# Nanobody substitutions against bleomycin resistance protein

The target is bacterial bleomycin resistance protein.

Target sequence: MGSSPVCTITFGRVAPCLPVRDIRAAFAFYSGILGFQKVFENGDPVGFMVLKKDAAEIHLSQNRAHVATTVNVFHMFVSDIDAFHEICEAAGVRIIKALKDKDYGQRAFVLADPDGNRIDVGERRPA

Starting nanobody, numbered sequentially: QVQLVESGGGMVQPGGSLRLSCAASGFTFSDDAMAWVRRAPGKGPEWVSTIFQDGDYAYYADSVKGRFTISRDNAKNTLYLQMNSLKPEDTALYYCARIVIINNGSYEGNRIYWGQGTQVTVSS

Here is the predicted structure of the unmutated complex.
């Protein structure tokens, strides 16, 4: 009996899919304020987009029936959260939870997109 | 060099109107969202309105909804704020702001560019 290679199923990155009521308005927000670039779209009229910025990837899915929830839809690290928060404030992005240091070693705040999708944004702090 | 030059401020009575302009140069104006931010005497900055790159979408602070209209002319590299039904609490120094997004390149310097501001004074 020869040895069998170990076949390991590995998982890659996860890309959140955000429901949005008006995909063109959502794209304007994610590209124009948060700096994401559209790398794919589908539908006629467009109903789906893939957006990327650095290591971050999100998907937008047109859903005119979307109702905002109070649950954060994902967490994202940024490299300079104070600068990012300042950009958000100047652009009038809704801040759900104020920027502050957390006792689990992050500085964090929560923003909402135009459709009420809540994004938890953090930066690690040295222990 | 990025330059933002606001104009159109002045003194008006309550209920009056003003139109502010912001002339932009030194960057591709149509690539960026633009905002108006104001600073009242003795107070910190207050966001007023934001307009997206091609002018199709805009949104406003609750305190100015229905009274102010933001617009842009990308062919003229100019941002506007039409202010109607002005109130004494609208008295402030109004700044045009460029929202600089972090991209893949190395970018140093300010993430938000401001003009010098234009004074709006609303008094009876």
């Amino acid at each position: 009996m020869g040895s069998s290679p170990v076949c390991t199923i590995t998982f890659g990155r996860v890309a959140p899919c955000l429901p949005v009521r008006d995909i063109r308005a959502a794209f304007a927000f994610y590209s124009g304020i948060l700096g994401f670039q559209k790398v794919f779209e589908n539908g006629d009229p467009v109903g789906f987009m893939v957006l990327k910025k650095d290591a971050a990837e999100i998907h937008l899915s047109q859903n005119r029936a979307h109702v905002a929830t109070t649950v954060n839809v994902f967490h994202m690290f940024v490299s300079d959260i104070d600068a990012f928060h300042e950009i958000c404030e100047a652009a009038g992005v809704r801040i759900i939870k104020a920027l502050k240091d957390k006792d689990y070693g992050q500085r964090a705040f929560v923003l909402a997109d135009p459709d009420g999708n809540r994004i938890d944004v953090g930066e690690r702090r040295p222990a | 060099q990025v330059q933002l030059v606001e104009s159109g401020g002045g003194m008006v009575q309550p209920g009056g109107s003003l139109r502010l302009s912001c002339a932009a140069s030194g960057f591709t104006f149509s690539d960026d969202a633009m905002a108006w931010v104001r600073r009242a005497p003795g107070k910190g900055p207050e966001w007023v309105s934001t307009i997206f790159q091609d002018g199709d979408y805009a949104y406003y602070a609750d305190s100015v909804k229905g009274r102010f209209t933001i617009s842009r002319d990308n062919a003229k590299n100019t941002l506007y704020l039409q202010m109607n039904s002005l109130k004494p609490e609208d008295t402030a120094l109004y700044y045009c702001a460029r929202i600089v997004i972090i991209n893949n390149g190395s970018y140093e310097g300010n993430r938000i560019y401001w003009g010098q501001g234009t004074q709006v004074t609303v008094s009876s």

All structures and binding effects here are model predictions, so experiments could tell a different story.

1. Q: Is changing the binder's isoleucine 102 to tyrosine good or bad for binding? A: Neither, by prediction, so the starting design remains the template. Both versions of this CDR3 residue hydrogen-bond to target Lys53 through their backbone, which may explain the tolerance. Binder Ile101 loses contact with target Ile33, and binder Arg111 with target Ala83 and Ile87, at no apparent cost.

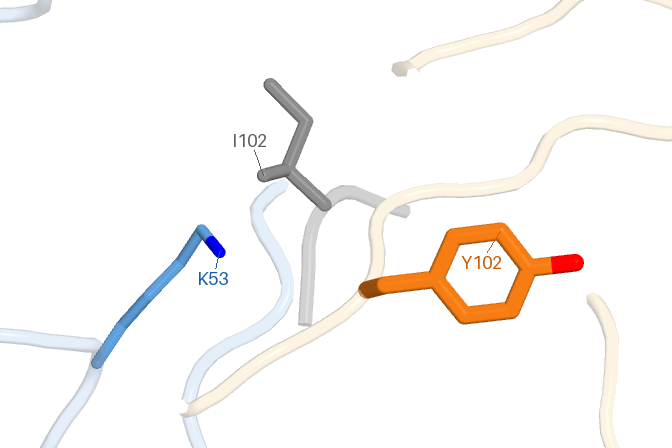
Isoleucine 102 to tyrosine beside target Lys53, with the old side chain gray, the new one orange and the target blue. These views use one predicted model apiece and draw its polar contacts as dashes; the text goes by what most predictions agree on, which may be fewer bonds.

2. Q: What does phenylalanine 52 to glutamine do to binding? A: It greatly weakens predicted binding. In CDR2, the phenylalanine rests against target Ala28, Phe29 and Ile33, a hydrophobic helical patch. Polar glutamine probably suits that surface poorly, and the variant cannot be placed reliably on the target.

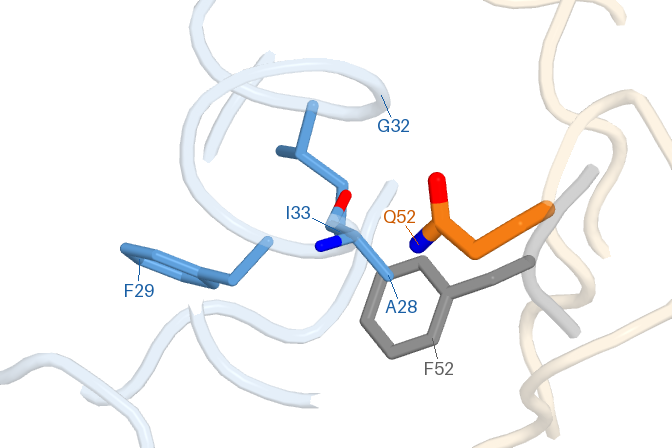
Phenylalanine 52 to glutamine, with target Ala28, Phe29, Gly32 and Ile33.

3. Q: Should the isoleucine 112 to valine variant bind worse than the template? A: No, it is predicted to bind better, and it becomes the template. Valine keeps this CDR3 position's contacts with target Glu86, Ile87 and Ala90. Elsewhere, binder Gln53 gains a hydrogen bond to the backbone of target Gly32, and binder Ile102 reaches target Leu34 and Phe84. The smaller side chain may let the loops settle closer.

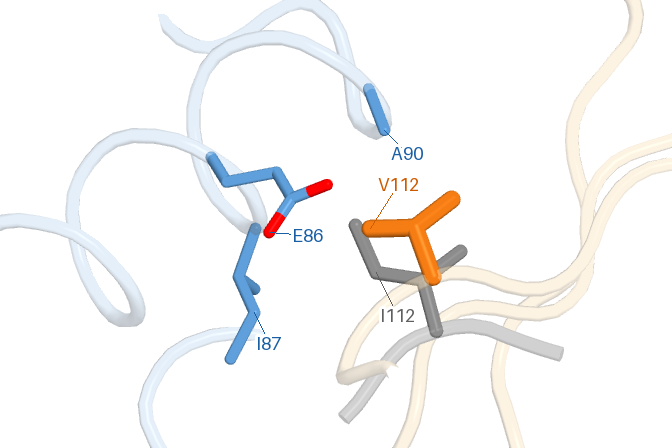
Isoleucine 112 to valine, with target Glu86, Ile87 and Ala90.

4. Q: Good or bad for binding: threonine 50 to asparagine? A: Very bad, in the prediction. This CDR2 threonine hydrogen-bonds to the backbone of target Ala91, whereas the variant has no dependable bound arrangement. Asparagine can also donate hydrogen bonds, so reach and shape probably matter here.

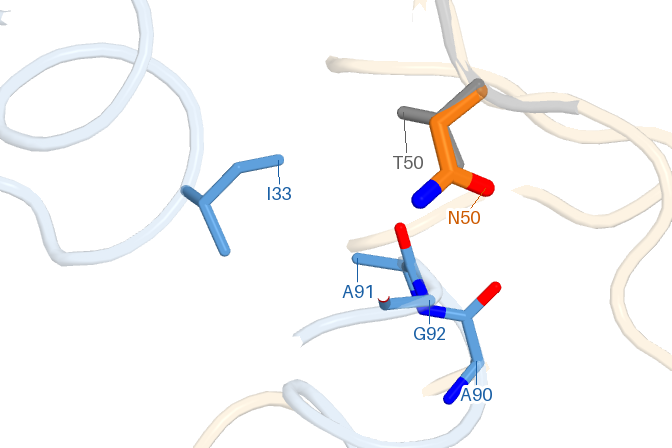
Threonine 50 to asparagine, overlaid on the template's pose, with target Ile33, Ala90, Ala91 and Gly92.

5. Q: What does tyrosine 57 to proline do to binding? A: It sharply weakens modelled binding. The CDR2 tyrosine lies along target Arg24, Ala25 and Ala28, and with proline the binder's placement becomes uncertain. Proline removes the aromatic ring and constrains the backbone, and either could be responsible.

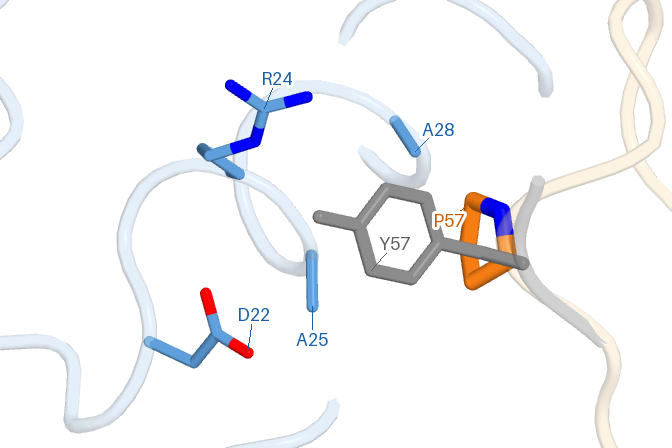
Tyrosine 57 to proline, overlaid on the template's pose, with target Asp22, Arg24, Ala25 and Ala28.

6. Q: Would alanine 35 to tryptophan leave the binder weaker than the template? A: Yes, it is expected to be far weaker. This CDR1 alanine only grazes target Ala90, and the variant yields no convincing complex. There is probably too little room for tryptophan, whether against the target or within the nanobody.

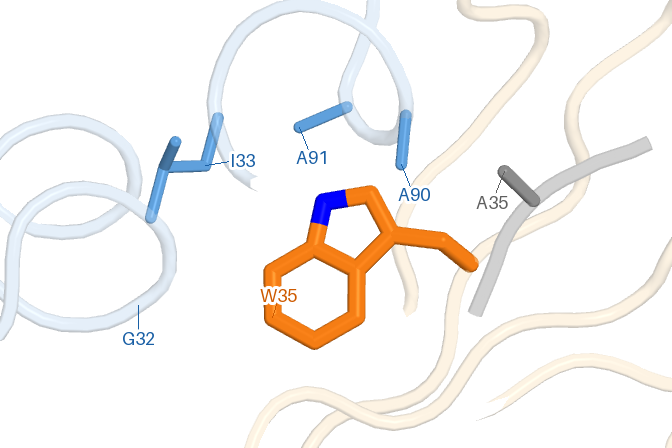
Alanine 35 to tryptophan, with target Gly32, Ile33, Ala90 and Ala91.

7. Q: Is glutamine 53 to threonine good or bad for binding? A: It is predicted to be very bad. The CDR2 glutamine touches target Gly32 and hydrogen-bonds to its backbone. Threonine, probably too short to bridge the gap, makes no lasting contact. Binder Ile102 also stops packing against target Leu34, Lys53 and Phe84.

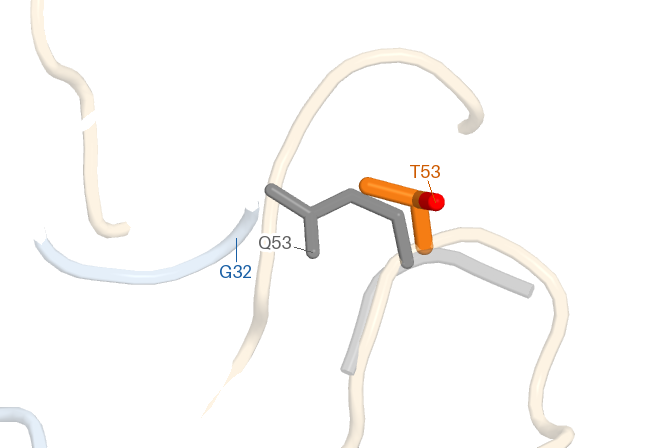
Glutamine 53 to threonine, with target Gly32.

8. Q: How does tyrosine 57 to histidine affect binding? A: It weakens computed binding. Histidine still meets target Arg24, Ala25 and Ala28, and binder Phe52 adds a contact with target Gly32. However, binder Ile102 loses target Leu34 and Phe84, suggesting that the smaller ring shifts how the nanobody sits.

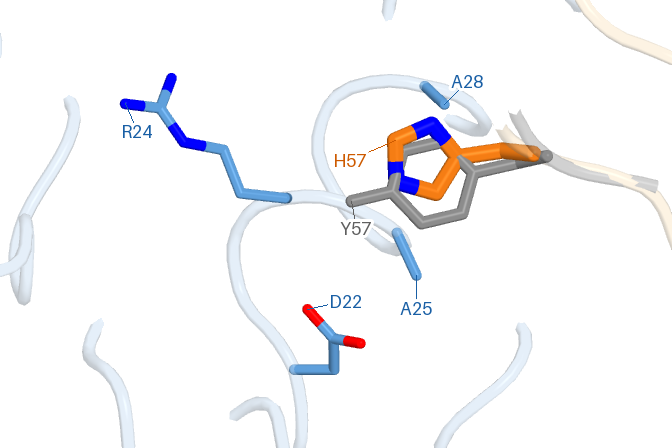
Tyrosine 57 to histidine, with target Asp22, Arg24, Ala25 and Ala28.

9. Q: Should the asparagine 103 to aspartate variant bind worse than the template? A: Yes, far worse, by prediction. The CDR3 asparagine contacts target Gly35 and Lys53, hydrogen-bonding to the glycine's backbone. Aspartate instead puts a negative charge near target Asp54, which likely repels it. Binder Ile101 picks up target Leu34 and Ile87, but binder Ile102 loses both, along with target Phe84.

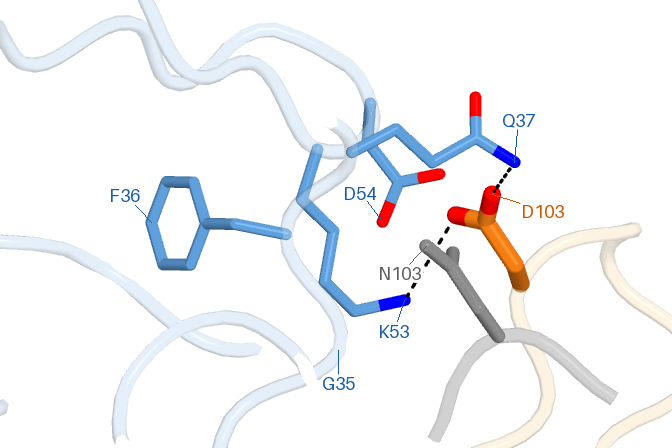
Asparagine 103 to aspartate, with target Gly35, Phe36, Gln37, Lys53 and Asp54.

10. Q: Good or bad for binding: tyrosine 57 to aspartate? A: Very bad, as modelled. Tyrosine covers target Arg24, Ala25 and Ala28, while aspartate leaves the binding mode unresolved. An acid might pair with the arginine, but the rounds at this position suggest that a broad ring matters more.

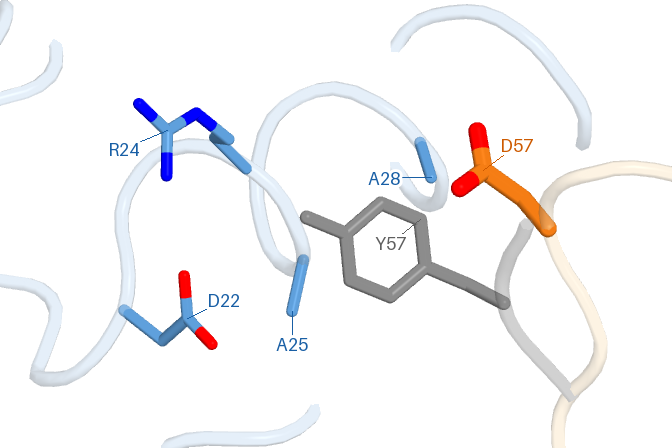
Tyrosine 57 to aspartate, with target Asp22, Arg24, Ala25 and Ala28.

11. Q: What does isoleucine 102 to tryptophan do to binding? A: It weakens predicted binding. Isoleucine nestles against target Leu34, Lys53, Phe84 and Ile87, whereas tryptophan, perhaps too bulky, only brushes the lysine. Binder Tyr59 also loses its packing with target Gly92, as does binder Asn103 with target Gly35.

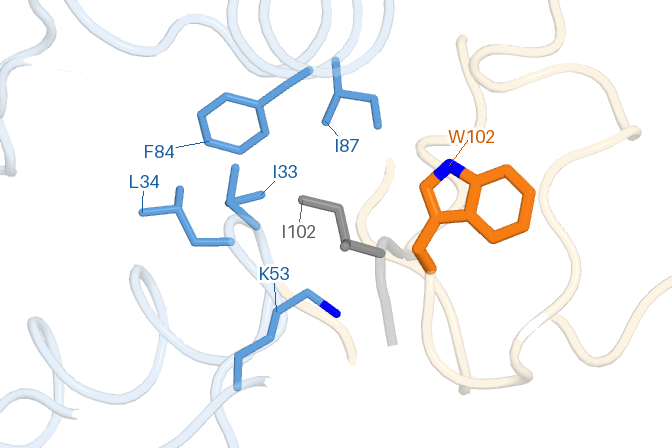
Isoleucine 102 to tryptophan, with target Ile33, Leu34, Lys53, Phe84 and Ile87.

12. Q: Would phenylalanine 52 to tryptophan give a weaker binder than the template? A: Yes, a much weaker one is predicted. Phenylalanine's fit against target Ala28, Phe29 and Ile33 gives way to a poorly defined complex. Together with the glutamine round, this suggests that the patch selects for size as well as hydrophobicity.

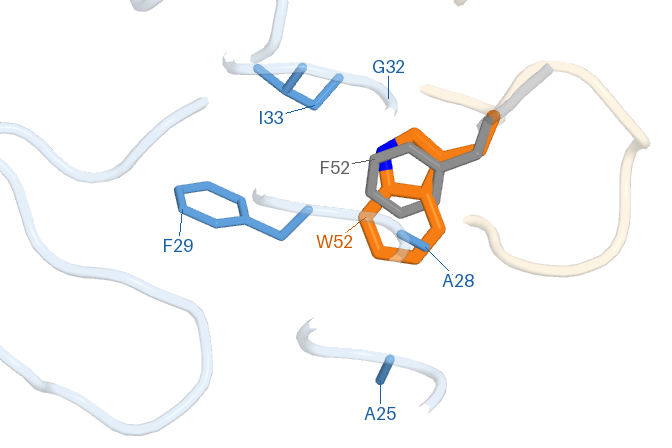
Phenylalanine 52 to tryptophan, with target Ala25, Ala28, Phe29, Gly32 and Ile33.

13. Q: Is isoleucine 102 to phenylalanine good or bad for binding? A: Neither: computed binding holds steady, and the template stays. Phenylalanine trades packing against target Leu34, Lys53, Phe84 and Ile87 for a hydrogen bond from its backbone to that lysine. Binder Ile101 gains target Ile33, while binder Asn103 stops packing against target Gly35. The changes may roughly cancel.

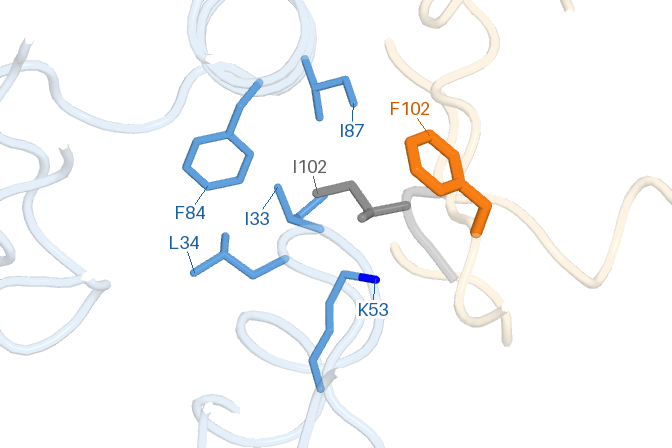
Isoleucine 102 to phenylalanine, with target Ile33, Leu34, Lys53, Phe84 and Ile87.

14. Q: What does isoleucine 102 to arginine do to binding? A: It greatly strengthens predicted binding, giving a new template. Arginine also trades isoleucine's packing for a backbone hydrogen bond to target Lys53, but now binder Ile101 takes over target Leu34, Lys53 and Phe84. That handover may outweigh the packing lost by binder Asn103 and Arg111 against target Gly35 and Ile87, respectively. The contacts do not reveal what arginine's side chain contributes.

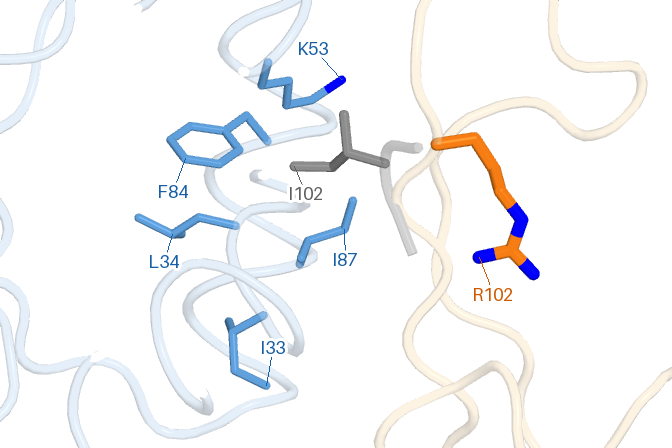
Isoleucine 102 to arginine, with target Ile33, Leu34, Lys53, Phe84 and Ile87.

15. Q: Should the isoleucine 101 to leucine variant bind worse than the template? A: No, it is expected to bind better, and the substitution is kept. Leucine retains target Leu34, Lys53 and Phe84 but releases Gly35. Binder Asn103 now touches target Gln37, hydrogen-bonds to its backbone, and bonds through its own backbone to target Lys53. Binder Asn104 loses a backbone bond to target Asp54. Leucine's different branching may reposition CDR3 favorably.

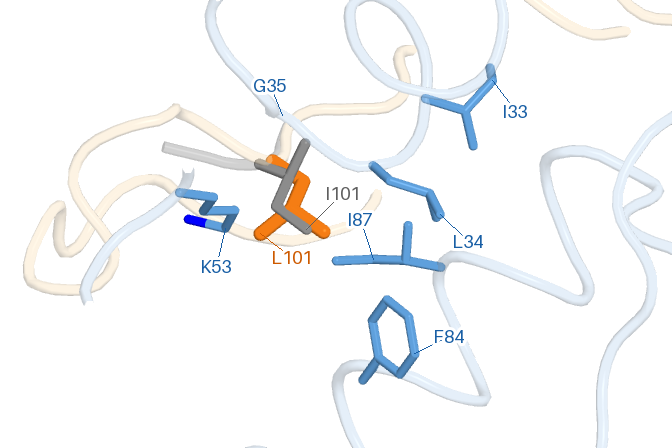
Isoleucine 101 to leucine, with target Ile33, Leu34, Gly35, Lys53, Phe84 and Ile87.

16. Q: Good or bad for binding: arginine 111 to leucine? A: Very bad, by prediction. This CDR3 arginine just skims target Ile87, and leucine has no consistent target contact. Although binder Leu101 gains target Ile87, binder Asn103 loses hydrogen bonds to target Gln37 and Lys53. The arginine may therefore act indirectly, by supporting the loop's shape.

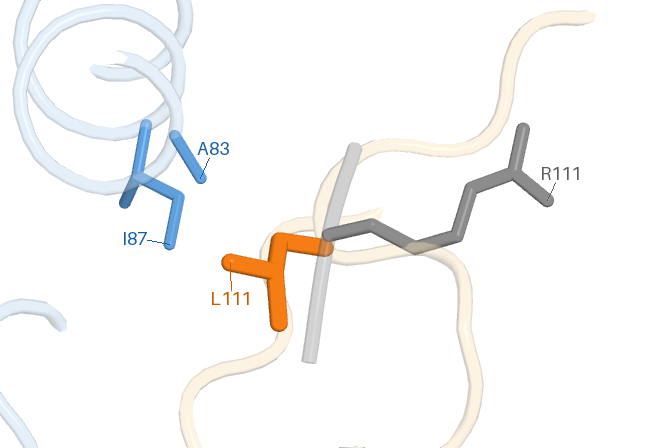
Arginine 111 to leucine, with target Ala83 and Ile87.

The best design combines isoleucine 112 to valine, isoleucine 102 to arginine and isoleucine 101 to leucine. It has a confidently modelled interface and is predicted to bind far better than the start.

Final sequence: QVQLVESGGGMVQPGGSLRLSCAASGFTFSDDAMAWVRRAPGKGPEWVSTIFQDGDYAYYADSVKGRFTISRDNAKNTLYLQMNSLKPEDTALYYCARIVLRNNGSYEGNRVYWGQGTQVTVSS

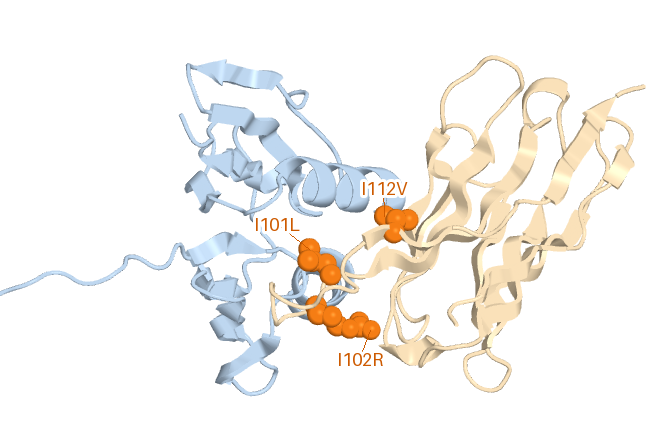
The final complex, with the target pale blue, the binder pale orange and the substituted side chains as orange spheres.

For this target, the predictions favor a binder with well-sized aromatic rings in CDR2: Phe52 on target Ala28, Phe29 and Ile33, and Tyr57 along target Arg24, Ala25 and Ala28. They also favor polar side chains that reach the target's backbone, with binder Thr50 and Tyr59 bonding to target Ala91, and binder Gln53 to target Gly32. Binder Trp47, Ile99, Val112 and Trp114 supply hydrophobic cover around target Ala90 and Ala91, with valine preferred over isoleucine at 112.

In the binder's CDR3, the predictions favor leucine at 101 against target Leu34 and Phe84, arginine at 102 and 111, and a neutral asparagine at 103 bonding to target Gly35, Gln37 and Lys53. They argue against negative charge near target Asp54, tryptophan at binder positions 35, 52 or 102, and assuming that a residue with little target contact is free to change.